Researcher: The target is an HTH iclR-type domain-containing protein from Enterobacterales.

Target sequence: MAKPAGKSPSAARTARILKVLSGRTNTGMTAGEIADAAGIPATRISELLDALQEEDLIIEVYTPEGSNTQRYAHSMEMLQIAYKCIREDKLIQQRLEQKQKILIAGAGK

Starting minibinder: SEEERQRRFNALMAKLQPLEDEGKAIQKQIKALPKEERAQGAHLELQAAFVDLSAQQAVVNDEVMATMAAIKEVES

Here is the predicted structure of the unmutated complex.
């Protein structure tokens, strides 16, 4: 039986890693915590975290409470993703409104 | 007013950009540390830079998140 169309286990897993880190910006999560929360086998978590680090979507963070275990959190690039599109849309709207004001002012004279 | 919203949006974007640049610079410094300095459980002297950079990152993250929340408020 063929797999469902458009679904990739590795792509779904990396997306879930980013989703489970939400709300943990400064404290982060260990690889074990991420794997448990995202439903990722322990044997696969390291390669997925490495890939996300190479893409600058997660970073390593220090916490005093986790003295023996590395924690990961969203990177600054990850925090920007949603707002990049909104920022561009707002700037485009501002430029169009300025052009319309110039055209109206010229026409009204 | 829409003109007031546009002015506030531009001010928030101007505030956000240097914070984001600072956060990326801190992240770059963390990535440049040797793995031994980034593994929790190492000697405290070996982790001093990692501890300090992580604390700086947390402050910048808080300011970025507050600024982004303000931008979302202007959008509504």
């Amino acid at each position: 039986m063929a797999k469902p169309a458009g679904k990739s286990p590795s792509a779904a897993r990396t997306a879930r890693i980013l989703k489970v880190l939400s709300g943990r910006t400064n404290t982060g999560m260990t690889a074990g915590e991420i794997a448990d929360a995202a439903g990722i086998p322990a044997t696969r978590i390291s390669e997925l975290l490495d890939a996300l680090q190479e893409e600058d979507l997660i970073i390593e963070v220090y916490t005093p409470e986790g003295s023996n275990t590395q924690r990961y959190a969203h990177s600054m690039e990850m925090l920007q993703i949603a707002y990049k599109c909104i920022r561009e849309d707002k700037l485009i709207q501002q430029r169009l409104e300025q052009k319309q004001k110039i055209l109206i002012a010229g026409a009204g004279k | 007013s829409e003109e007031e919203r546009q002015r506030r949006f531009n001010a928030l974007m101007a505030k956000l950009q240097p914070l984001e640049d600072e956060g990326k610079a801190i992240q770059k410094q963390i990535k440049a540390l040797p793995k031994e300095e980034r593994a929790q459980g190492a000697h405290l002297e070996l982790q001093a830079a990692f501890v300090d950079l992580s604390a700086q990152q947390a402050v910048v993250n808080d300011e970025v998140m507050a600024t982004m929340a303000a931008i979302k408020e202007v959008e509504s």

Modeller: All structures and binding effects here are computed, and confirming them would take experiments.

Researcher: The first design is E20F+P34R+F50W. In binder helix 1, E20 touches target M76, hydrogen-bonds to Q80 and pairs with R87, while P34 has no stable partner. In helix 2, F50 lies against target E60, V61 and Y62.

Modeller: Predicted binding is improved, and this becomes the working design. F20 trades polar bonds for packing against target M76, L79, Q80 and Y83, a largely hydrophobic patch. R34 forms a salt bridge with target E60, and W50 keeps the same neighbors. Any of these swaps could contribute.

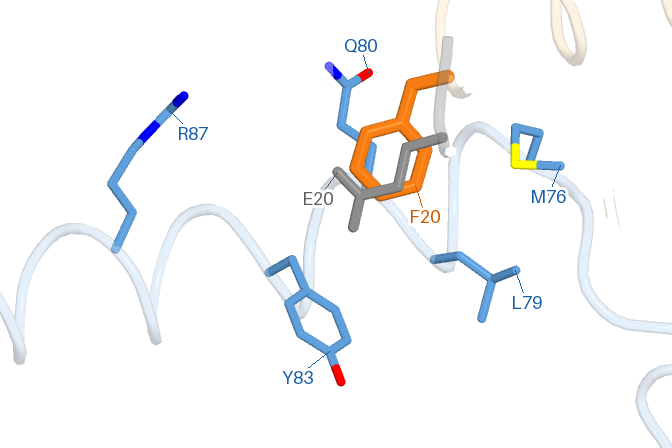
E20F, with the old side chain gray, the new one orange, and target M76, L79, Q80, Y83 and R87 blue. The close-ups each come from a single predicted structure, whose polar contacts are dashed; the description keeps to bonds found in a majority of the models.

Researcher: What about R34E, reversing the charge paired with target E60?

Modeller: Predicted binding is much weaker, and no reliable bound arrangement emerges. The likely cause is repulsion replacing attraction at target E60.

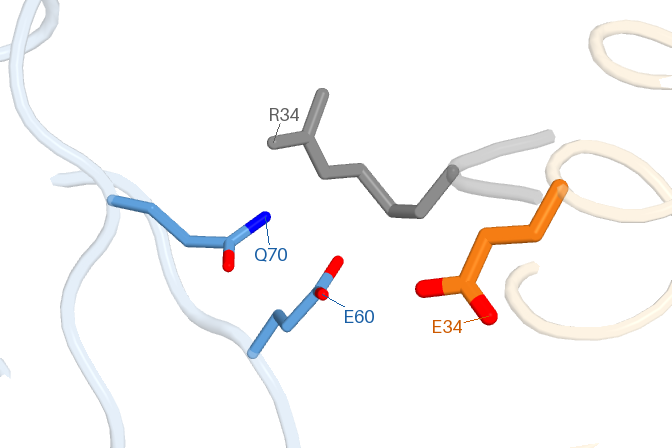
R34E beside target E60 and Q70.

Researcher: And F20H+Q47I? F20 covers the patch around target L79, while Q47 in helix 2 grazes target Y62 and T63.

Modeller: That is expected to be a far weaker binder, with no dependable placement. Histidine may be too polar for the patch, but its effect cannot be separated from that of Q47I.

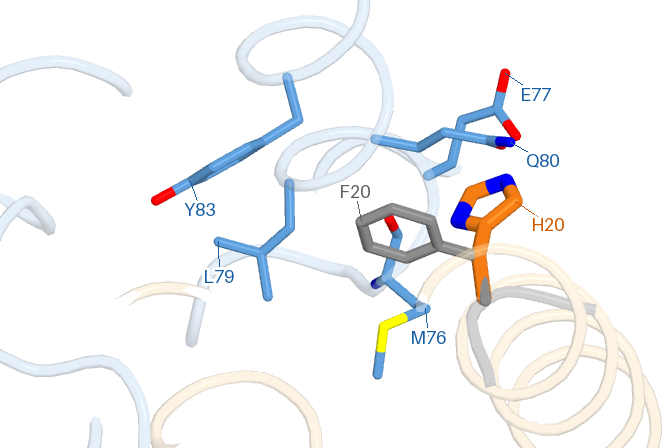
F20H overlaid on the earlier pose, with target M76, E77, L79, Q80 and Y83.

Researcher: E2R+F20N replaces the same ring, along with E2, which has no lasting target contact.

Modeller: Predicted binding is greatly reduced, and the contacts cannot be read confidently. A small polar amide probably covers the patch poorly, though E2R could also matter.

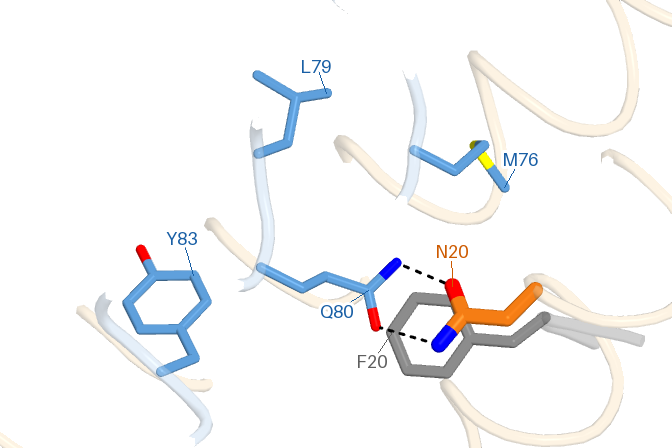
F20N among target M76, L79, Q80 and Y83.

Researcher: How does R34P+V64I+K72H fare? R34 pairs with target E60. In helix 2, V64 touches target M76 and K72 has no steady partner.

Modeller: It is computed to be unfavorable. I64 still meets target M76 and H72 stays free, but P34 loses the salt bridge, which is the likeliest explanation.

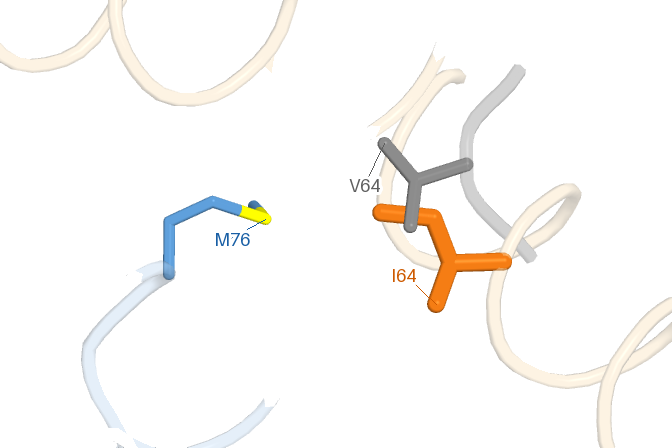
V64I next to target M76.

Researcher: M13E changes a helix 1 methionine resting against target R87.

Modeller: Predicted binding is much stronger, so M13E joins the working design. E13 packs against target Y83 and R87, hydrogen-bonding to the tyrosine and forming a salt bridge with the arginine. The carboxylate apparently satisfies polar groups that methionine cannot. Helix 2 also gains contacts with target T25, N26 and Y62.

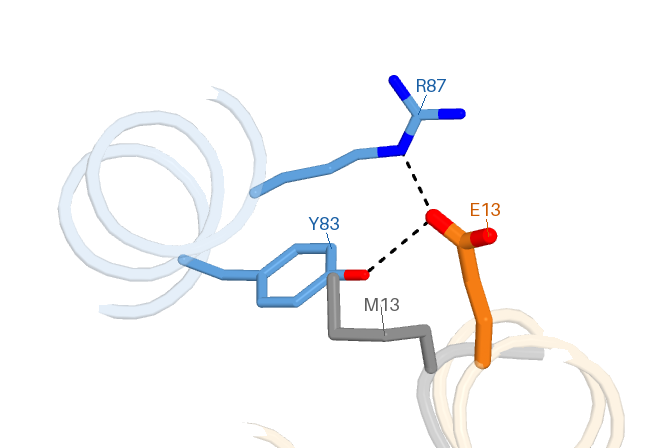
M13E with target Y83 and R87.

Researcher: What of N61V+E75L? N61 in helix 2 touches target T25 and hydrogen-bonds to N26. E75, in the binder's tail, has no regular partner.

Modeller: Predicted binding is essentially unchanged, so neither swap is kept. V61 rests on target T25 and N26, and L75 reaches target K90. These contacts, and a new bond from the binder's A58 backbone to target N26, may offset the lost hydrogen bond.

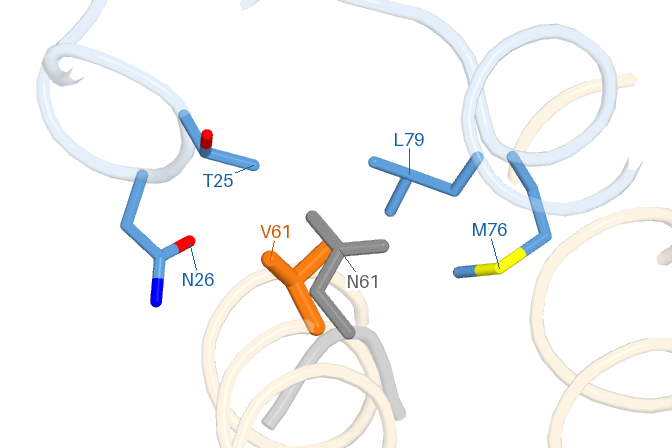
N61V near target T25, N26, M76 and L79.

Researcher: Consider R34P+D62N. R34 now bonds to target Q70 as well as E60, and D62 in helix 2 hydrogen-bonds to target N26.

Modeller: This is expected to be a weaker binder. N62 keeps its hydrogen bond, whereas P34 holds nothing, and binder W50 and S54 lose contacts with target E60 and Y62. Suspicion again falls on removing the arginine.

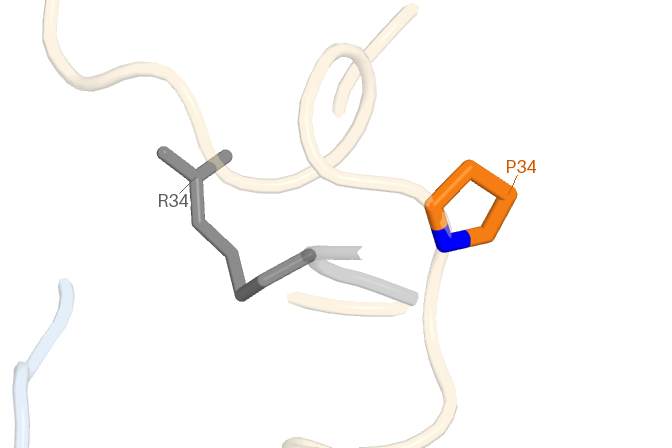
R34P, with the old binder overlaid on the new pose and no target residue near enough to draw.

Researcher: And G23I+N61I+M68L? G23 in helix 1 skims target M76, N61 meets target T25 and N26, and M68 in helix 2 sits against target A82, Y83 and I86.

Modeller: The combination is computed to be strongly unfavorable and gives no trustworthy complex. Isoleucine might crowd the space that glycine leaves near target M76, but no single swap can be blamed.

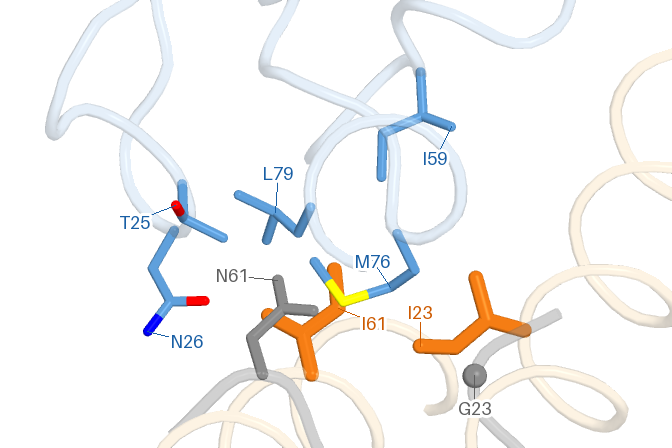
N61I and G23I with target T25, N26, I59, M76 and L79.

Researcher: Next is E13F+V60F+E75N. E13 bonds to target Y83 and R87, V60 in helix 2 brushes target M76, and E75 is unengaged.

Modeller: Predicted binding is sharply reduced. F13 lies against target Y83, I86 and R87 but makes neither the hydrogen bond nor the salt bridge. Contacts at the other swapped positions hardly change, suggesting that packing cannot replace those bonds.

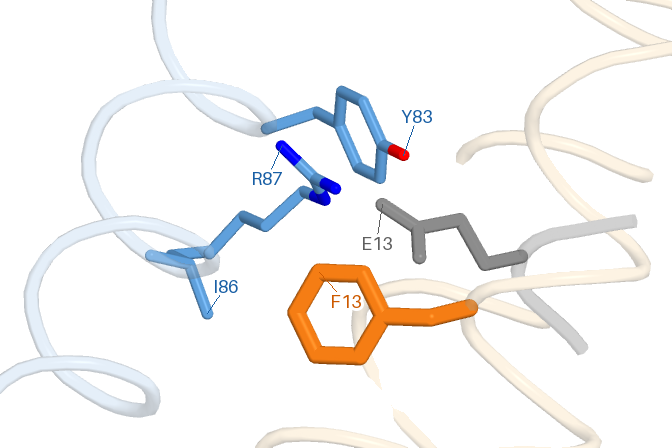
E13F against target Y83, I86 and R87.

Researcher: What happens with A39K+V51E? A39 in helix 1 has no stable contact, and V51 in helix 2 leans on target Y62.

Modeller: Predicted binding stays about level, and the working design stands. K39 finds no partner, and E51 still leans on target Y62, so that contact seems to tolerate a charge.

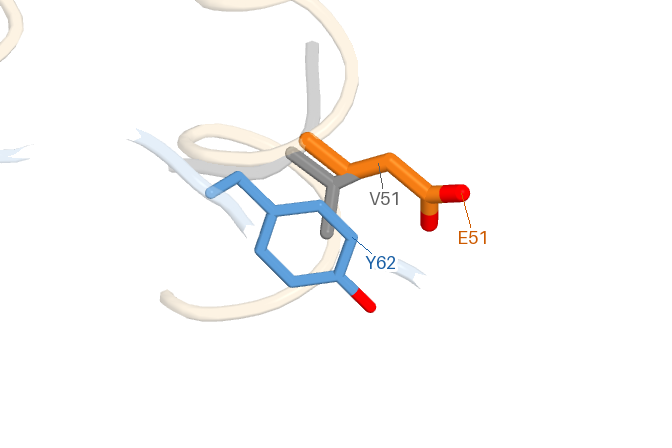
V51E beside target Y62.

Researcher: F20P puts proline where the ring contacts target M76, L79, Q80 and Y83.

Modeller: A much weaker binder is expected. P20 retains target M76 and Q80 but loses L79 and Y83. Reduced coverage probably hurts, and proline may also distort helix 1 because it lacks a backbone hydrogen-bond donor.

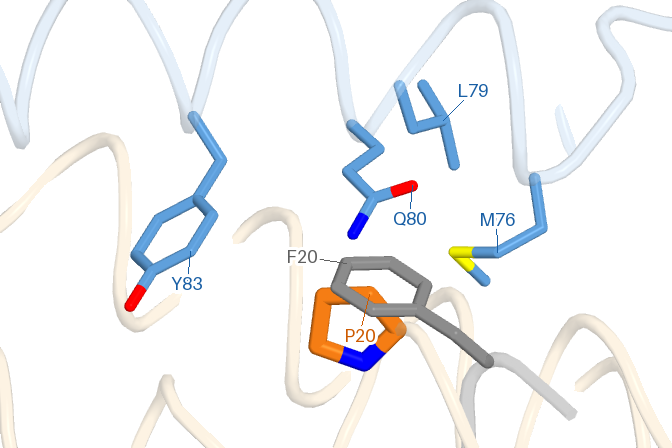
F20P with target M76, L79, Q80 and Y83.

Researcher: How about V51E+Q57R? V51 touches target Y62, while Q57, further along helix 2, only just reaches target I59.

Modeller: Predicted binding is stronger, and both swaps enter the working design. R57 lies along target I59 and V61 and hydrogen-bonds to the target backbone at T25, N26 and H74. E51 keeps its contact with target Y62. Since V51E makes little difference alongside A39K, arginine's reach and hydrogen-bond donors are the likelier source of the gain.

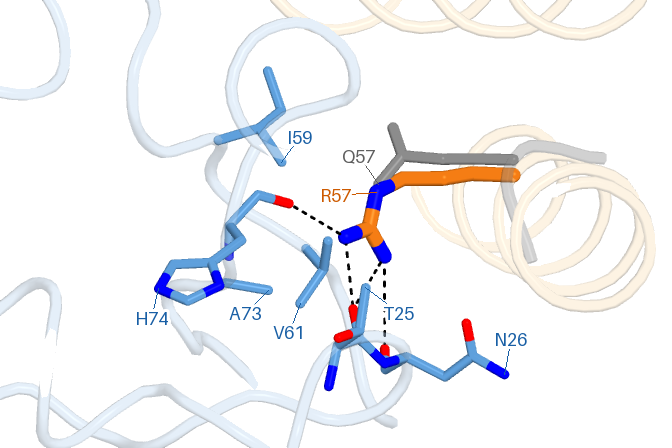
Q57R among target T25, N26, I59, V61, A73 and H74.

Researcher: Take V64S+E75R. V64 contacts target M76 and L79. E75 now pairs with target K90 and bonds to Q93, though it sits near the like-charged target E97.

Modeller: There is no clear change in predicted binding, and neither swap is adopted. S64 scarcely reaches its neighbors, and R75 places positive charge near target K90. The contacts do not explain why this costs so little.

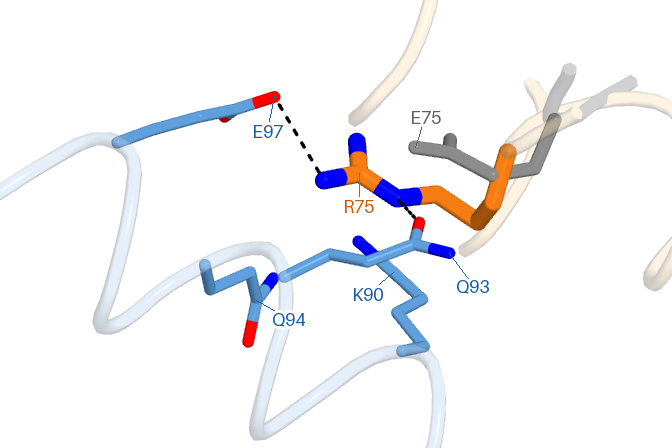
E75R near target K90, Q93, Q94 and E97.

Researcher: And E51D+R57V+D62L? E51 touches target Y62, R57 bonds to the target backbone, and D62 bonds to target N26.

Modeller: Predicted binding is far weaker. V57 has no steady contact, while D51 and L62 only graze their former partners. Losing these interactions together plausibly loosens helix 2, though each swap's share is unknown.

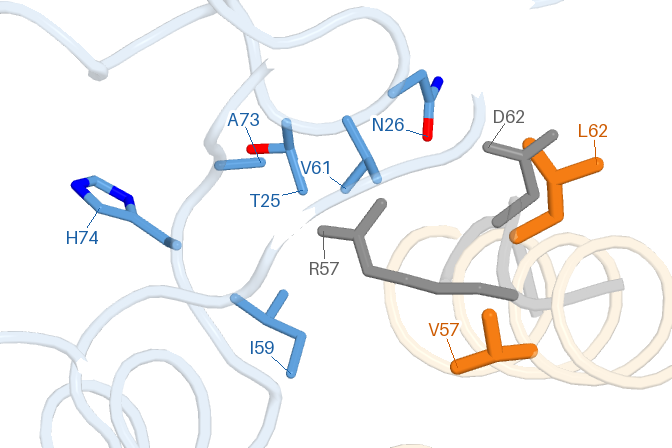
R57V and D62L with target T25, N26, I59, V61, A73 and H74.

Researcher: What does N61V do alone, given that N61 hydrogen-bonds to target N26?

Modeller: It leaves predicted binding about the same and is not carried forward. V61 nestles against target T25, N26 and L79, so added packing may balance the missing bond.

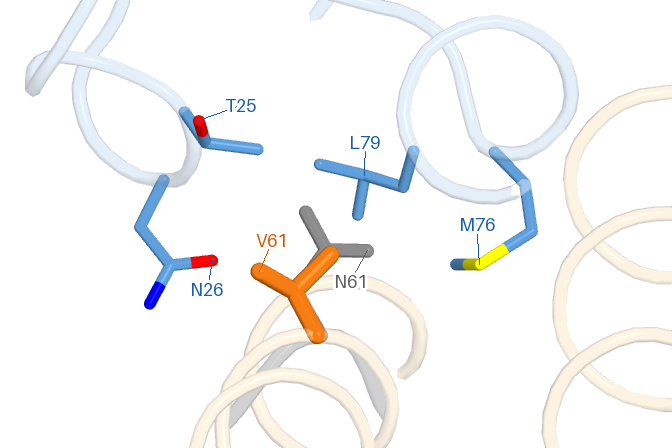
N61V beside target T25, N26, M76 and L79.

Researcher: Then W50Y+R57I+E75I? W50 spans target E60, V61, Y62 and Q70 and bonds to the E60 backbone. R57 holds the target backbone at T25, N26 and H74, and E75 engages target K90 and Q93.

Modeller: This is computed to be roughly neutral, so the working design remains. I57 gives up the backbone bonds, but Y50 hydrogen-bonds to target Q70 and the backbone of V61 and Y62, while I75 meets target I86 and K90. Those gains may compensate, and R57 appears dispensable in this combination.

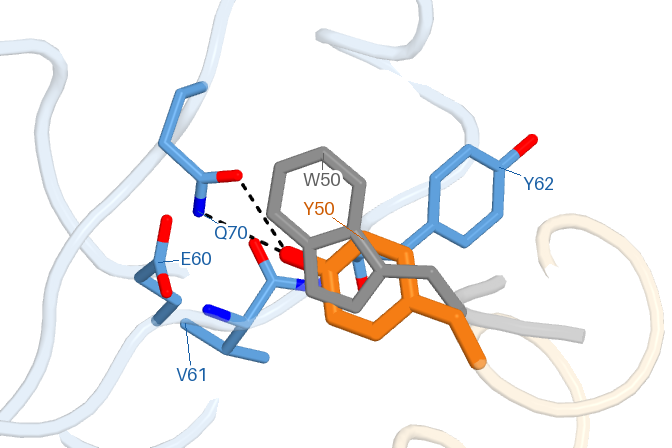
W50Y against target E60, V61, Y62 and Q70.

Researcher: R38K alters another helix 1 arginine that forms a salt bridge with target E60.

Modeller: Predicted binding is practically unchanged, and R38 stays. K38 makes no persistent contact, so this bridge seems secondary, perhaps because binder R34 already pairs with target E60.

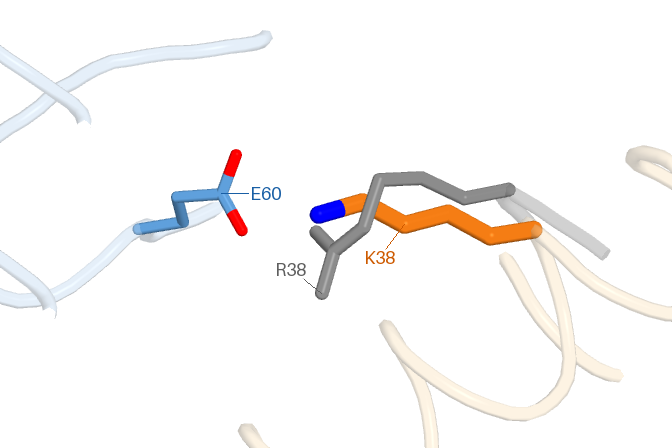
R38K near target E60.

Researcher: What about Q17M+K72G? Q17 in helix 1 has no fixed partner, and K72 now rests on target I86.

Modeller: Binding is expected to be similar, and the swaps are left out. M17 picks up target Y83, while G72 barely reaches target I86 and K90. The effects may cancel, or both may be small.

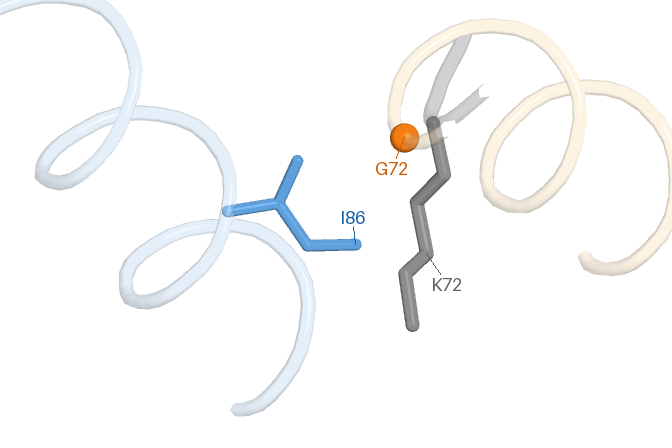
K72G beside target I86.

Researcher: Which design comes out best overall?

Modeller: The one carrying M13E+E20F+P34R+F50W+V51E+Q57R. Its predicted binding is much stronger than that of the starting design, and its interface is modelled with confidence.

Its sequence: SEEERQRRFNALEAKLQPLFDEGKAIQKQIKALRKEERAQGAHLELQAAWEDLSAQRAVVNDEVMATMAAIKEVES

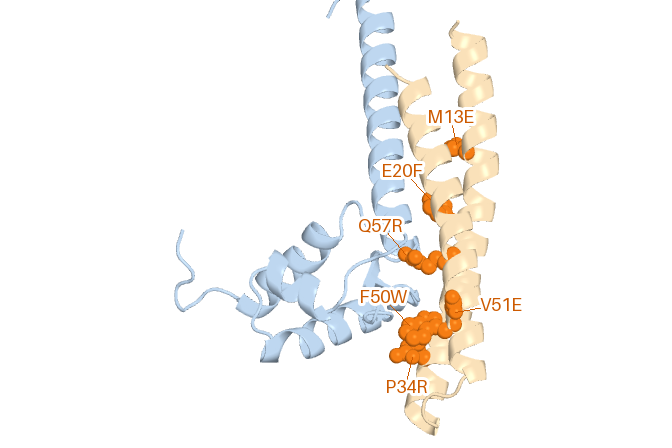
The whole final complex, with the target pale blue, the binder pale orange, and side chains that differ from the start as orange spheres.

Researcher: So what does this target want from a binder?

Modeller: On binder helix 1, the predictions favor glutamate at 13 to bond with target Y83 and R87, a large hydrophobic ring at 20 to cover target M76, L79 and Y83, and arginine at 34 to pair with target E60. Each of these positions has support from a single swap.

On helix 2, the evidence comes mostly from combined swaps. It favors an aromatic residue at 50 along target E60 to Y62, and arginine at 57 reaching the target backbone, although isoleucine is tolerated there alongside W50Y+E75I. The best design also keeps a hydrogen-bonding side chain at 62 for target N26. Binder positions 38, 51, 61, 64, 72 and 75 accept some variation.

The predictions argue against proline at 20 and negative charge at 34. Less directly, they discourage polar residues at 20, proline at 34, phenylalanine at 13, and removing the hydrogen bonds at 57 and 62 together.